Biochemist: The target is a bacterial mRNA interferase, an enzyme that cleaves messenger RNA. Its sequence is MSSSAAREIRRGDIYWLDSDETGGAIPGIPHPHVVVQDDVFNRSRIASVVVCALSSNLKRIKEPGNVLLEVGEGGLEKPSIVLVSQISAVDKARLGPYIGALSAERVEQILSGLRFQQASFFKR

The starting binder is an antibody Fv: VH: EVQLVQSGAEVKKPGASVKVSCKASGYTFTDYIMHWVRQAPGQGLEWIGYILLIADYKTYRRKFQGRVTMTADTSTSTVYMELSSLRSEDTAVYYCARDIDSPDAYAMDYWGQGTLVTVSS VL: DVQVTQSPSSLSASVGDRVTITCRSSQSVIDFWGTNQLSWYLHKPGKAPQLLIYEASIRESGVPDRFSGSGSGTDFTLTISSLQPEDFATYYCQQSENVPFTFGQGTKVEIK

Folding the sequences together gives this model.
Amino acid sequence: MSSSAAREIRRGDIYWLDSDETGGAIPGIPHPHVVVQDDVFNRSRIASVVVCALSSNLKRIKEPGNVLLEVGEGGLEKPSIVLVSQISAVDKARLGPYIGALSAERVEQILSGLRFQQASFFKR
Amino acid sequence: EVQLVQSGAEVKKPGASVKVSCKASGYTFTDYIMHWVRQAPGQGLEWIGYILLIADYKTYRRKFQGRVTMTADTSTSTVYMELSSLRSEDTAVYYCARDIDSPDAYAMDYWGQGTLVTVSS
Amino acid sequence: DVQVTQSPSSLSASVGDRVTITCRSSQSVIDFWGTNQLSWYLHKPGKAPQLLIYEASIRESGVPDRFSGSGSGTDFTLTISSLQPEDFATYYCQQSENVPFTFGQGTKVEIK
């Protein structure tokens, strides 16, 4: 059954996701998240996927490691901030509608932001 | 104490340009968005655009696209708005306004005193 | 562009009166996080506008508690529970969910 498979989840994909799944502040209000988990794991039988939340408040860019996405990128109708500090693991089955995908270059910028934040943590 | 102090009134002829300055003090300049808003005589408030200072990211209302340029000088904590190809309809009081320090909302919590720009032949 | 329409355009009232101003947006101003991107401003001639309410219902610091905001989505209300002499001004609502950010046409509150 090759044509009826669920959409394959790829790194850089953006999905609607209920904030309750990630421990967000406002229950029941879905918002966009970008997949940051490597495709080796996305294609595996691991039931979860690692995502970062997005915000439409551009002032969030001042938080370390965050990435500004332009309007239209990844199918987003508004300029958005990738919140590297709001990383979470969620059940693949609970992902909402697909929005679009980021370029490999933008994914690398997000990963660089995550590495920057993690490096600060490990330097204690 | 947050203060936004704008440059003085300007009188211009049609076709000219005007550059209004807005000097900020009392807060970390680059951490905030700065809006520009105008009010023509007898009219309501009209949003022109904003600049996200830390990223040098600018958004303009479409009717001003191509005629407006927003810039900043971080060494003087000053934002500039330049409006070119002036018309009589551009006669207005121009305000700079700081966006609130909120991760949840856009709102303009501190305003400059306003700069009257008069465009007359 | 999102159109924002206020009602009424003007009103006359006496000190002590309860005043209600409505604001309607042509589309929802609720953002991704469930926040209503709607604010209210007071503007007097010769002075800069003053922020009163943001997120539809949160009073800005220093704003008297006689000012309150309510509503969600497309329909919003500013209420002044007991009008004071300093409240005679023009009031604007503004949506900030969609660029361009847009103001209502204003509501002038005058002394009766």
């Amino acid at each position: 059954m090759s044509s009826s498979a669920a959409r394959e989840i790829r790194r850089g994909d953006i999905y609607w996701l209920d904030s309750d799944e990630t421990g967000g502040a406002i229950p029941g209000i879905p918002h966009p998240h970008v997949v940051v988990q490597d495709d080796v794991f996305n294609r595996s039988r691991i039931a979860s996927v690692v995502v970062c939340a997005l915000s439409s408040n551009l002032k969030r860019i001042k938080e370390p490691g965050n990435v500004l996405l332009e309007v239209g990128e990844g199918g987003l109708e508004k300029p958005s901030i990738v919140l590297v500090s709001q990383i979470s693991a969620v059940d693949k089955a609970r992902l909402g509608p697909y929005i679009g995908a980021l370029s490999a270059e933008r994914v690398e910028q997000i990963l660089s932001g995550l590495r920057f934040q993690q490096a600060s943590f490990f330097k204690r | 104490e947050v203060q936004l102090v704008q440059s003085g009134a300007e009188v211009k002829k049609p076709g000219a340009s005007v550059k209004v300055s807005c000097k900020a003090s009392g807060y970390t300049f680059t951490d905030y968005i700065m809006h520009w808003v105008r009010q023509a005589p007898g009219q309501g408030l009209e949003w022109i655009g904003y600049i996200l200072l830390i990223a040098d990211y600018k958004t303009y209302r479409r009717k001003f696209q191509g005629r407006v340029t927003m810039t900043a000088d971080t060494s003087t904590s000053t934002v500039y708005m330049e409006l070119s190809s002036l018309r009589s309809e551009d006669t207005a009081v121009y305000y700079c306004a700081r966006d609130i320090d909120s991760p949840d909302a856009y709102a303009m919590d501190y305003w400059g005193q306003g700069t009257l720009v008069t465009v007359s032949s | 562009d999102v159109q924002v329409t206020q009602s009424p355009s003007s009103l006359s009232a006496s000190v002590g009166d309860r005043v209600t101003i409505t604001c309607r947006s042509s589309q929802s101003v609720i953002d991704f996080w469930g926040t209503n991107q709607l604010s209210w401003y007071l503007h007097k001639p010769g002075k800069a506008p003053q922020l009163l309410i943001y997120e539809a219902s949160i009073r800005e610091s220093g704003v008297p508690d006689r000012f309150s905001g309510s509503g969600s989505g497309t329909d919003f209300t500013l209420t002044i529970s007991s009008l004071q002499p300093e409240d005679f001004a023009t009031y604007y609502c503004q949506q900030s969910e969609n660029v361009p950010f847009t103001f209502g046409q204003g509501t002038k509150v005058e002394i009766k």

Where does it sit?

Structural biologist: On the target's helical stretch from Leu58 to Lys62, the loop just before it, and a neighbouring surface that includes Trp16, Pro32 and Lys78. Binder residues carry HC or LC for heavy or light chain, unmarked residues are the target's, and numbering is sequential along each chain. All structures and outcomes here are computed predictions, untested by experiment.

Biochemist: Each candidate faces the best design so far, the reference. Does swapping LC glutamate 97 to aspartate improve or worsen predicted binding?

Structural biologist: It improves it. LC Asp97 keeps the salt bridge to Lys78 and adds a backbone hydrogen bond to it, while LC Phe32 trades contact with His31 for Lys78. The shorter acid may draw the loop closer to that lysine. This candidate becomes the reference.

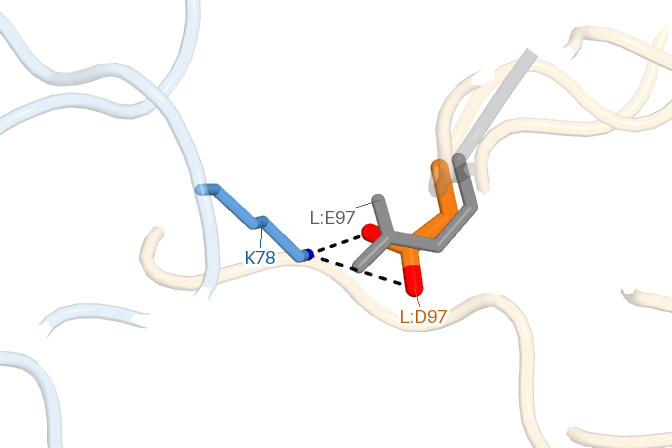
LC glutamate 97 to aspartate beside target Lys78, with the old side chain gray, the new one orange and target residues blue. These views use one predicted model apiece and draw its polar contacts as dashes; the text counts only contacts that most of the models share.

Biochemist: Is modelled binding diminished by HC proline 103 to tyrosine?

Structural biologist: Yes, diminished. Both residues make a backbone hydrogen bond to Asn57 and rest against Arg60, and tyrosine also reaches Lys59, Lys62 and Glu63. Those added contacts don't explain the decline. Proline stays.

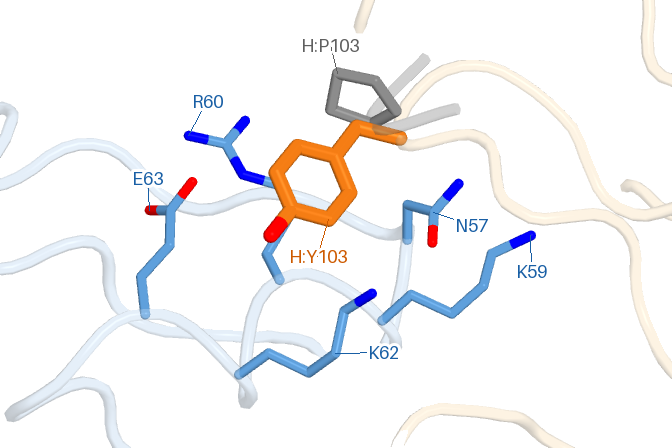
HC proline 103 to tyrosine, with target Asn57, Lys59, Arg60, Lys62 and Glu63.

Biochemist: Is HC aspartate 104 to threonine expected to increase affinity?

Structural biologist: Yes, an increase is expected. The swap removes a charge and adds a branched side chain, but either residue only grazes Asn57, so the contacts offer no explanation. HC Thr104 is carried forward.

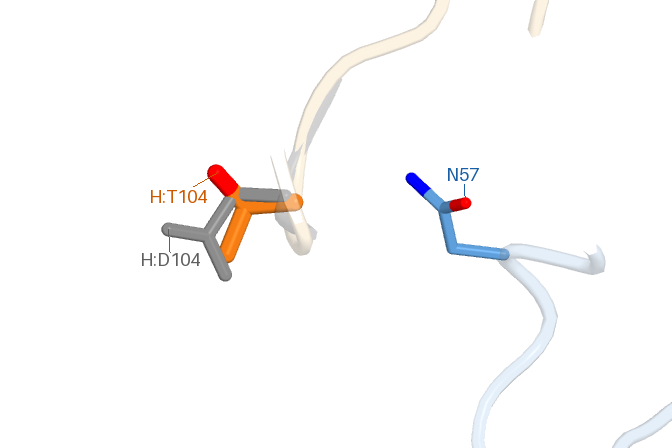
HC aspartate 104 to threonine near target Asn57.

Biochemist: With HC proline 103 to serine, is predicted binding stronger or weaker?

Structural biologist: Neither; about equal. Serine preserves the backbone hydrogen bond to Asn57 and the contact with Arg60, which suggests the proline ring is dispensable. The reference is unchanged.

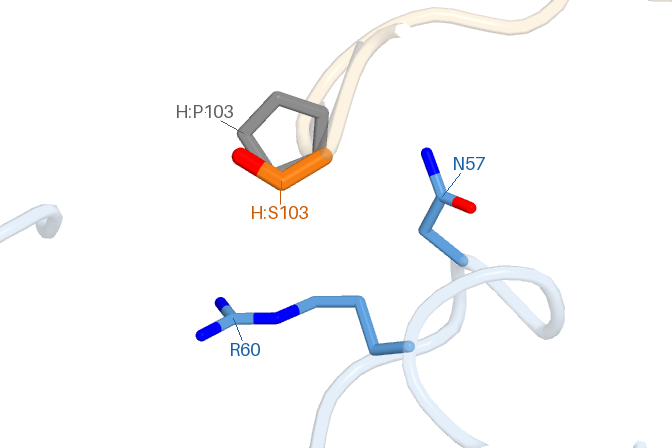
HC proline 103 to serine, with target Asn57 and Arg60.

Biochemist: Is the candidate with LC phenylalanine 32 to methionine predicted to bind worse than the reference?

Structural biologist: Yes, worse. Phenylalanine lies against Trp16, Pro32, Ser56, Leu76 and Lys78, whereas methionine reaches only Pro32, Ser55 and Ser56. HC Tyr50 also loses Leu58. A flexible chain probably covers this surface less well than a flat ring, and the swap is dropped.

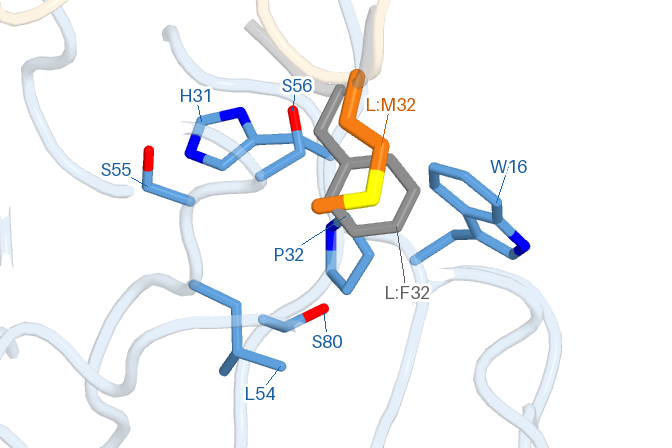
LC phenylalanine 32 to methionine among target residues including Trp16, Pro32, Ser55 and Ser56.

Biochemist: Does HC isoleucine 33 to proline, together with LC aspartate 31 to glutamate, reduce computed binding?

Structural biologist: Yes, it reduces it. HC Pro33 still meets Lys59, and the LC acid stays peripheral, brushing Ile29 and Ser56 instead of Ser56 and Lys78. Elsewhere, despite some new packing, HC Tyr50 leaves Leu58, HC Tyr57 leaves Glu70, and HC Tyr106 loses its hydrogen bond to the Ser56 backbone. Neither swap can be blamed alone, and neither is kept.

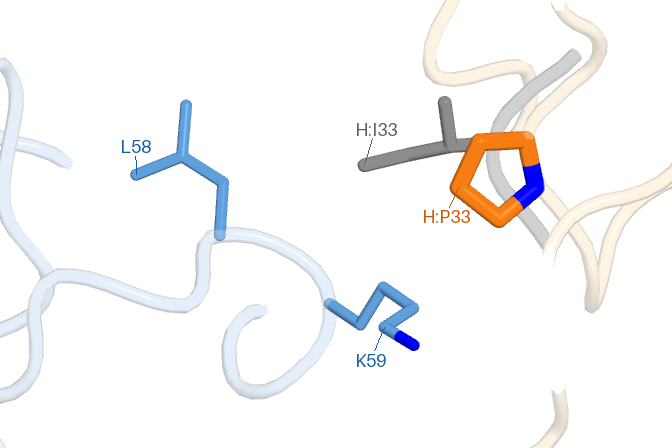
HC isoleucine 33 to proline, with target Leu58 and Lys59.

Biochemist: Can you tell me whether LC phenylalanine 32 to tryptophan plus LC asparagine 98 to methionine improves or worsens predicted binding?

Structural biologist: The pair improves it. Tryptophan keeps phenylalanine's partners and extends to His31, Leu54, Ser55 and Ser80. Where asparagine only skimmed Lys78, methionine lies along Glu77 and Lys78. The broader packing seems to outweigh some losses: the backbone hydrogen bond from LC Asp97 to Lys78, and the contacts of HC Pro103 with Arg60 and LC Trp33 with Leu83. The swaps' contributions can't be separated, and both enter the reference.

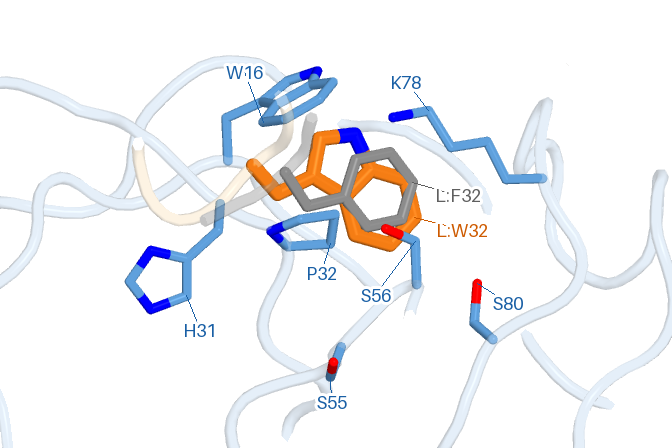
LC phenylalanine 32 to tryptophan, with target Trp16, His31, Pro32, Ser55, Ser56, Lys78 and Ser80.

Biochemist: Is predicted binding diminished with LC tryptophan 32 to aspartate?

Structural biologist: Yes, greatly. Aspartate touches Ser56 and hydrogen bonds to its side chain and backbone, but gives up the rest of tryptophan's footprint. LC Trp33 picks up Ser55 and Leu83. These gains apparently cannot replace a broad ring, so tryptophan stays.

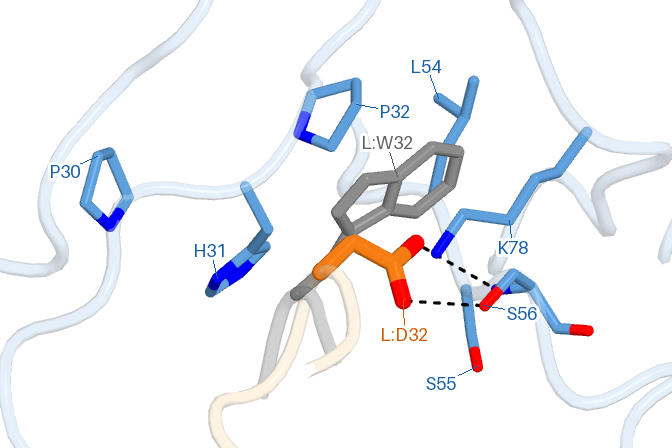
LC tryptophan 32 to aspartate among target residues including His31, Pro32, Ser55 and Ser56.

Biochemist: Would you expect LC tryptophan 32 to arginine to increase affinity?

Structural biologist: No; a decrease is expected. Arginine forms a salt bridge with Glu77, and LC Asp97 regains its backbone hydrogen bond to Lys78, but of tryptophan's packing partners only Trp16 remains. Length and charge seem poor substitutes for aromatic surface. The reference stands.

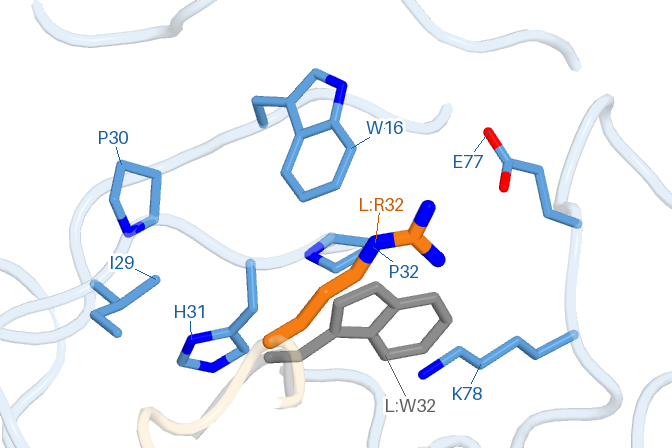
LC tryptophan 32 to arginine among target residues including Trp16, Pro32, Glu77 and Lys78.

Biochemist: Pick the word for modelled binding after HC tyrosine 106 to asparagine: stronger or weaker?

Structural biologist: Weaker. Tyrosine hydrogen bonds to the backbone of Ser56 and Leu58 while leaning on Asn57. Asparagine, probably too short to span that gap, has only a glancing contact with Lys59. HC Ala105 also loses its backbone hydrogen bond to Asn57. Tyrosine is retained.

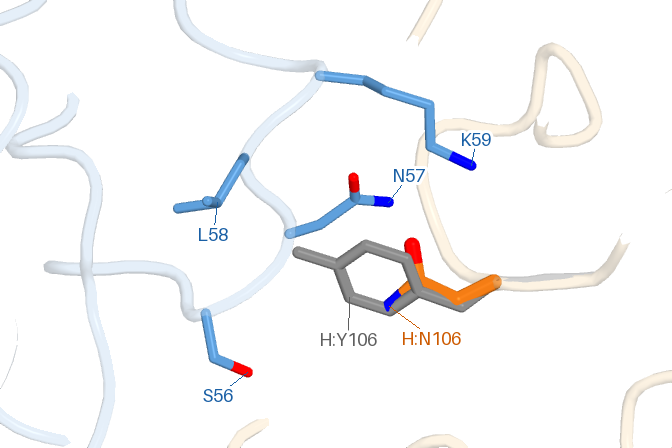
HC tyrosine 106 to asparagine, with target Ser56, Asn57, Leu58 and Lys59.

Biochemist: Is a candidate combining HC aspartate 99 to glutamate and LC tryptophan 32 to leucine predicted to bind worse than the reference?

Structural biologist: Yes, far worse. HC Asp99 forms a salt bridge with Lys59, but glutamate finds no lasting partner. Leucine holds Trp16 and Pro32 and reaches target Ile99, losing tryptophan's other contacts. The whole binder shifts: HC Ile33 leaves Lys59, HC Tyr50 moves from Leu58 to Pro79, and HC Asp31 forms a salt bridge with Lys62. Either swap or both could be responsible, and both are dropped.

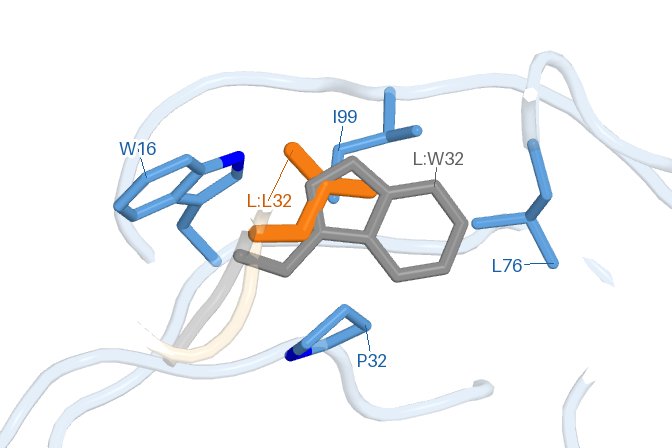
LC tryptophan 32 to leucine, with the old binder laid onto the new pose and target Trp16, Pro32, Leu76 and Ile99 drawn.

Biochemist: Does HC proline 103 to arginine reduce predicted binding?

Structural biologist: No, it holds. Arginine keeps the backbone hydrogen bond to Asn57 and gains a salt bridge with Glu63, but it sits against the similarly charged Arg60, and HC Ala105 loses its bond to Asn57. Gain and cost may cancel. The reference keeps proline.

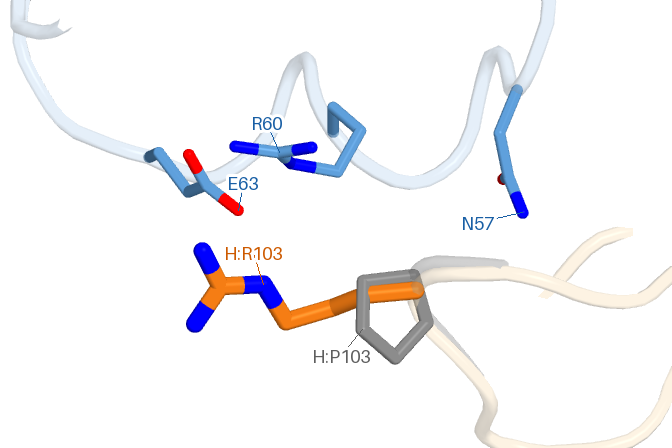
HC proline 103 to arginine, with target Asn57, Arg60 and Glu63.

Biochemist: Does HC aspartate 31 to glutamate improve or worsen computed binding?

Structural biologist: Neither; it looks neutral. Both acids rest against Lys62, so the extra length appears to add nothing. Aspartate stays.

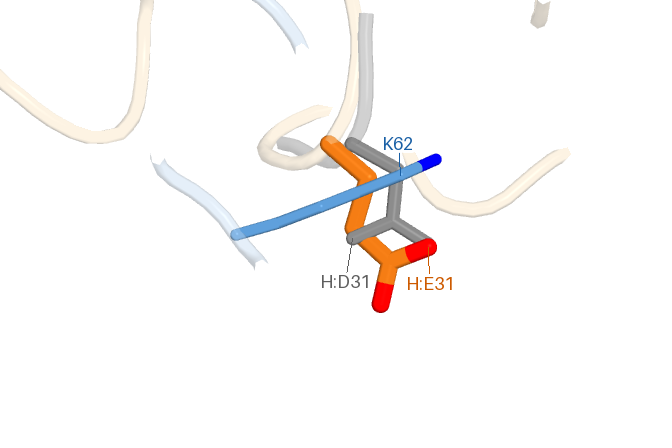
HC aspartate 31 to glutamate beside target Lys62.

Biochemist: Is predicted binding diminished when HC alanine 105 to aspartate accompanies LC tryptophan 32 to tyrosine?

Structural biologist: Yes, diminished. HC Asp105 keeps alanine's backbone hydrogen bonds to Asn57 and Lys59. Tyrosine covers part of tryptophan's patch but misses Trp16, Leu54, Leu76 and Ser80, and HC Asp31 parts from Lys62. The smaller ring is a plausible cause, though the new acid may contribute. Neither is adopted.

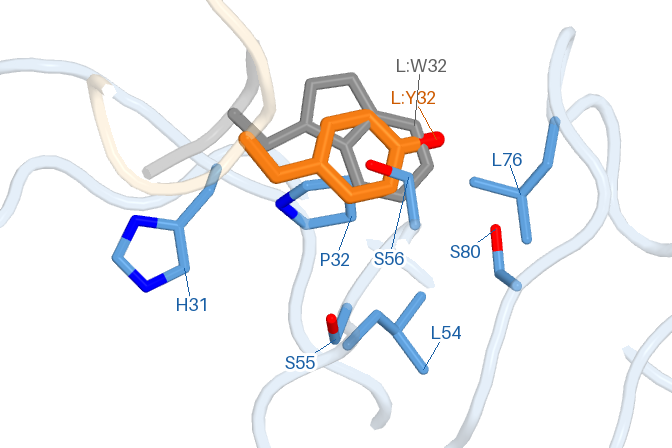
LC tryptophan 32 to tyrosine among target residues including His31, Pro32, Leu54, Leu76 and Ser80.

Biochemist: Is LC tryptophan 32 to glutamine expected to increase affinity?

Structural biologist: No; a large decrease is expected. Of tryptophan's partners, glutamine retains only Trp16. HC Ile33 loses Lys59, HC Tyr57 loses Leu58, and the salt bridge from HC Asp101 to Lys62 breaks. New bridges from HC Asp31 to Lys62 and LC Asp31 to Lys78 apparently fail to compensate, so the swap is set aside.

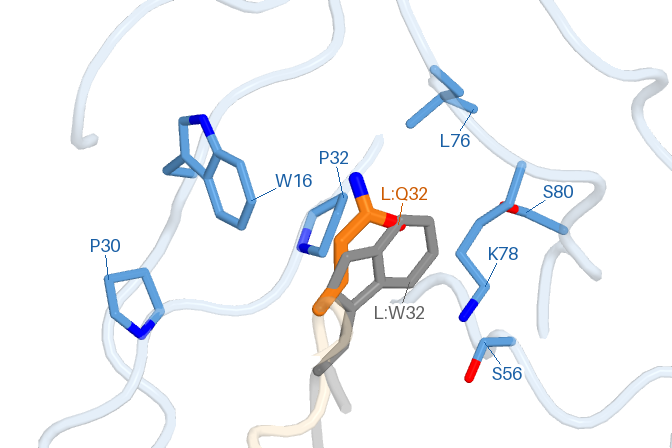
LC tryptophan 32 to glutamine among target residues including Trp16, Pro32, Ser56, Leu76 and Lys78.

Biochemist: Which design comes out best overall?

Structural biologist: The one carrying LC glutamate 97 to aspartate, HC aspartate 104 to threonine, LC phenylalanine 32 to tryptophan and LC asparagine 98 to methionine. It is predicted to bind far better than the start, with a confidently modelled interface. Its sequence is VH: EVQLVQSGAEVKKPGASVKVSCKASGYTFTDYIMHWVRQAPGQGLEWIGYILLIADYKTYRRKFQGRVTMTADTSTSTVYMELSSLRSEDTAVYYCARDIDSPTAYAMDYWGQGTLVTVSS VL: DVQVTQSPSSLSASVGDRVTITCRSSQSVIDWWGTNQLSWYLHKPGKAPQLLIYEASIRESGVPDRFSGSGSGTDFTLTISSLQPEDFATYYCQQSDMVPFTFGQGTKVEIK

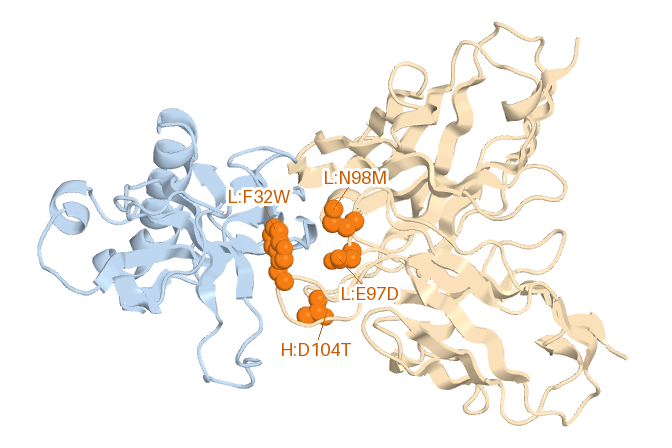
The whole final complex, with the target pale blue, the binder pale orange and side chains that differ from the start as orange spheres.

Biochemist: So what does this target want from a binder?

Structural biologist: The predictions favor a broad aromatic side chain at LC 32, with tryptophan covering the surface around Trp16, Pro32 and Leu76. Beside Lys78 they favor the short acid LC Asp97, and LC Met98 at least in tryptophan's company.

On the heavy chain, the favored design reaches the target backbone with HC Tyr106, pairs HC Asp99 and HC Asp101 with Lys59 and Lys62, and surrounds Leu58 with HC Tyr50, HC Leu52 and HC Tyr57, although of these only HC Tyr106 is varied alone. Threonine is preferred to aspartate at HC 104, for unclear reasons. HC 103 accepts serine or arginine, and HC 31 either acid.

The predictions argue against tyrosine at HC 103, shortening HC Tyr106 to asparagine, and above all small or flexible side chains at LC 32, even those that bring a new hydrogen bond or salt bridge.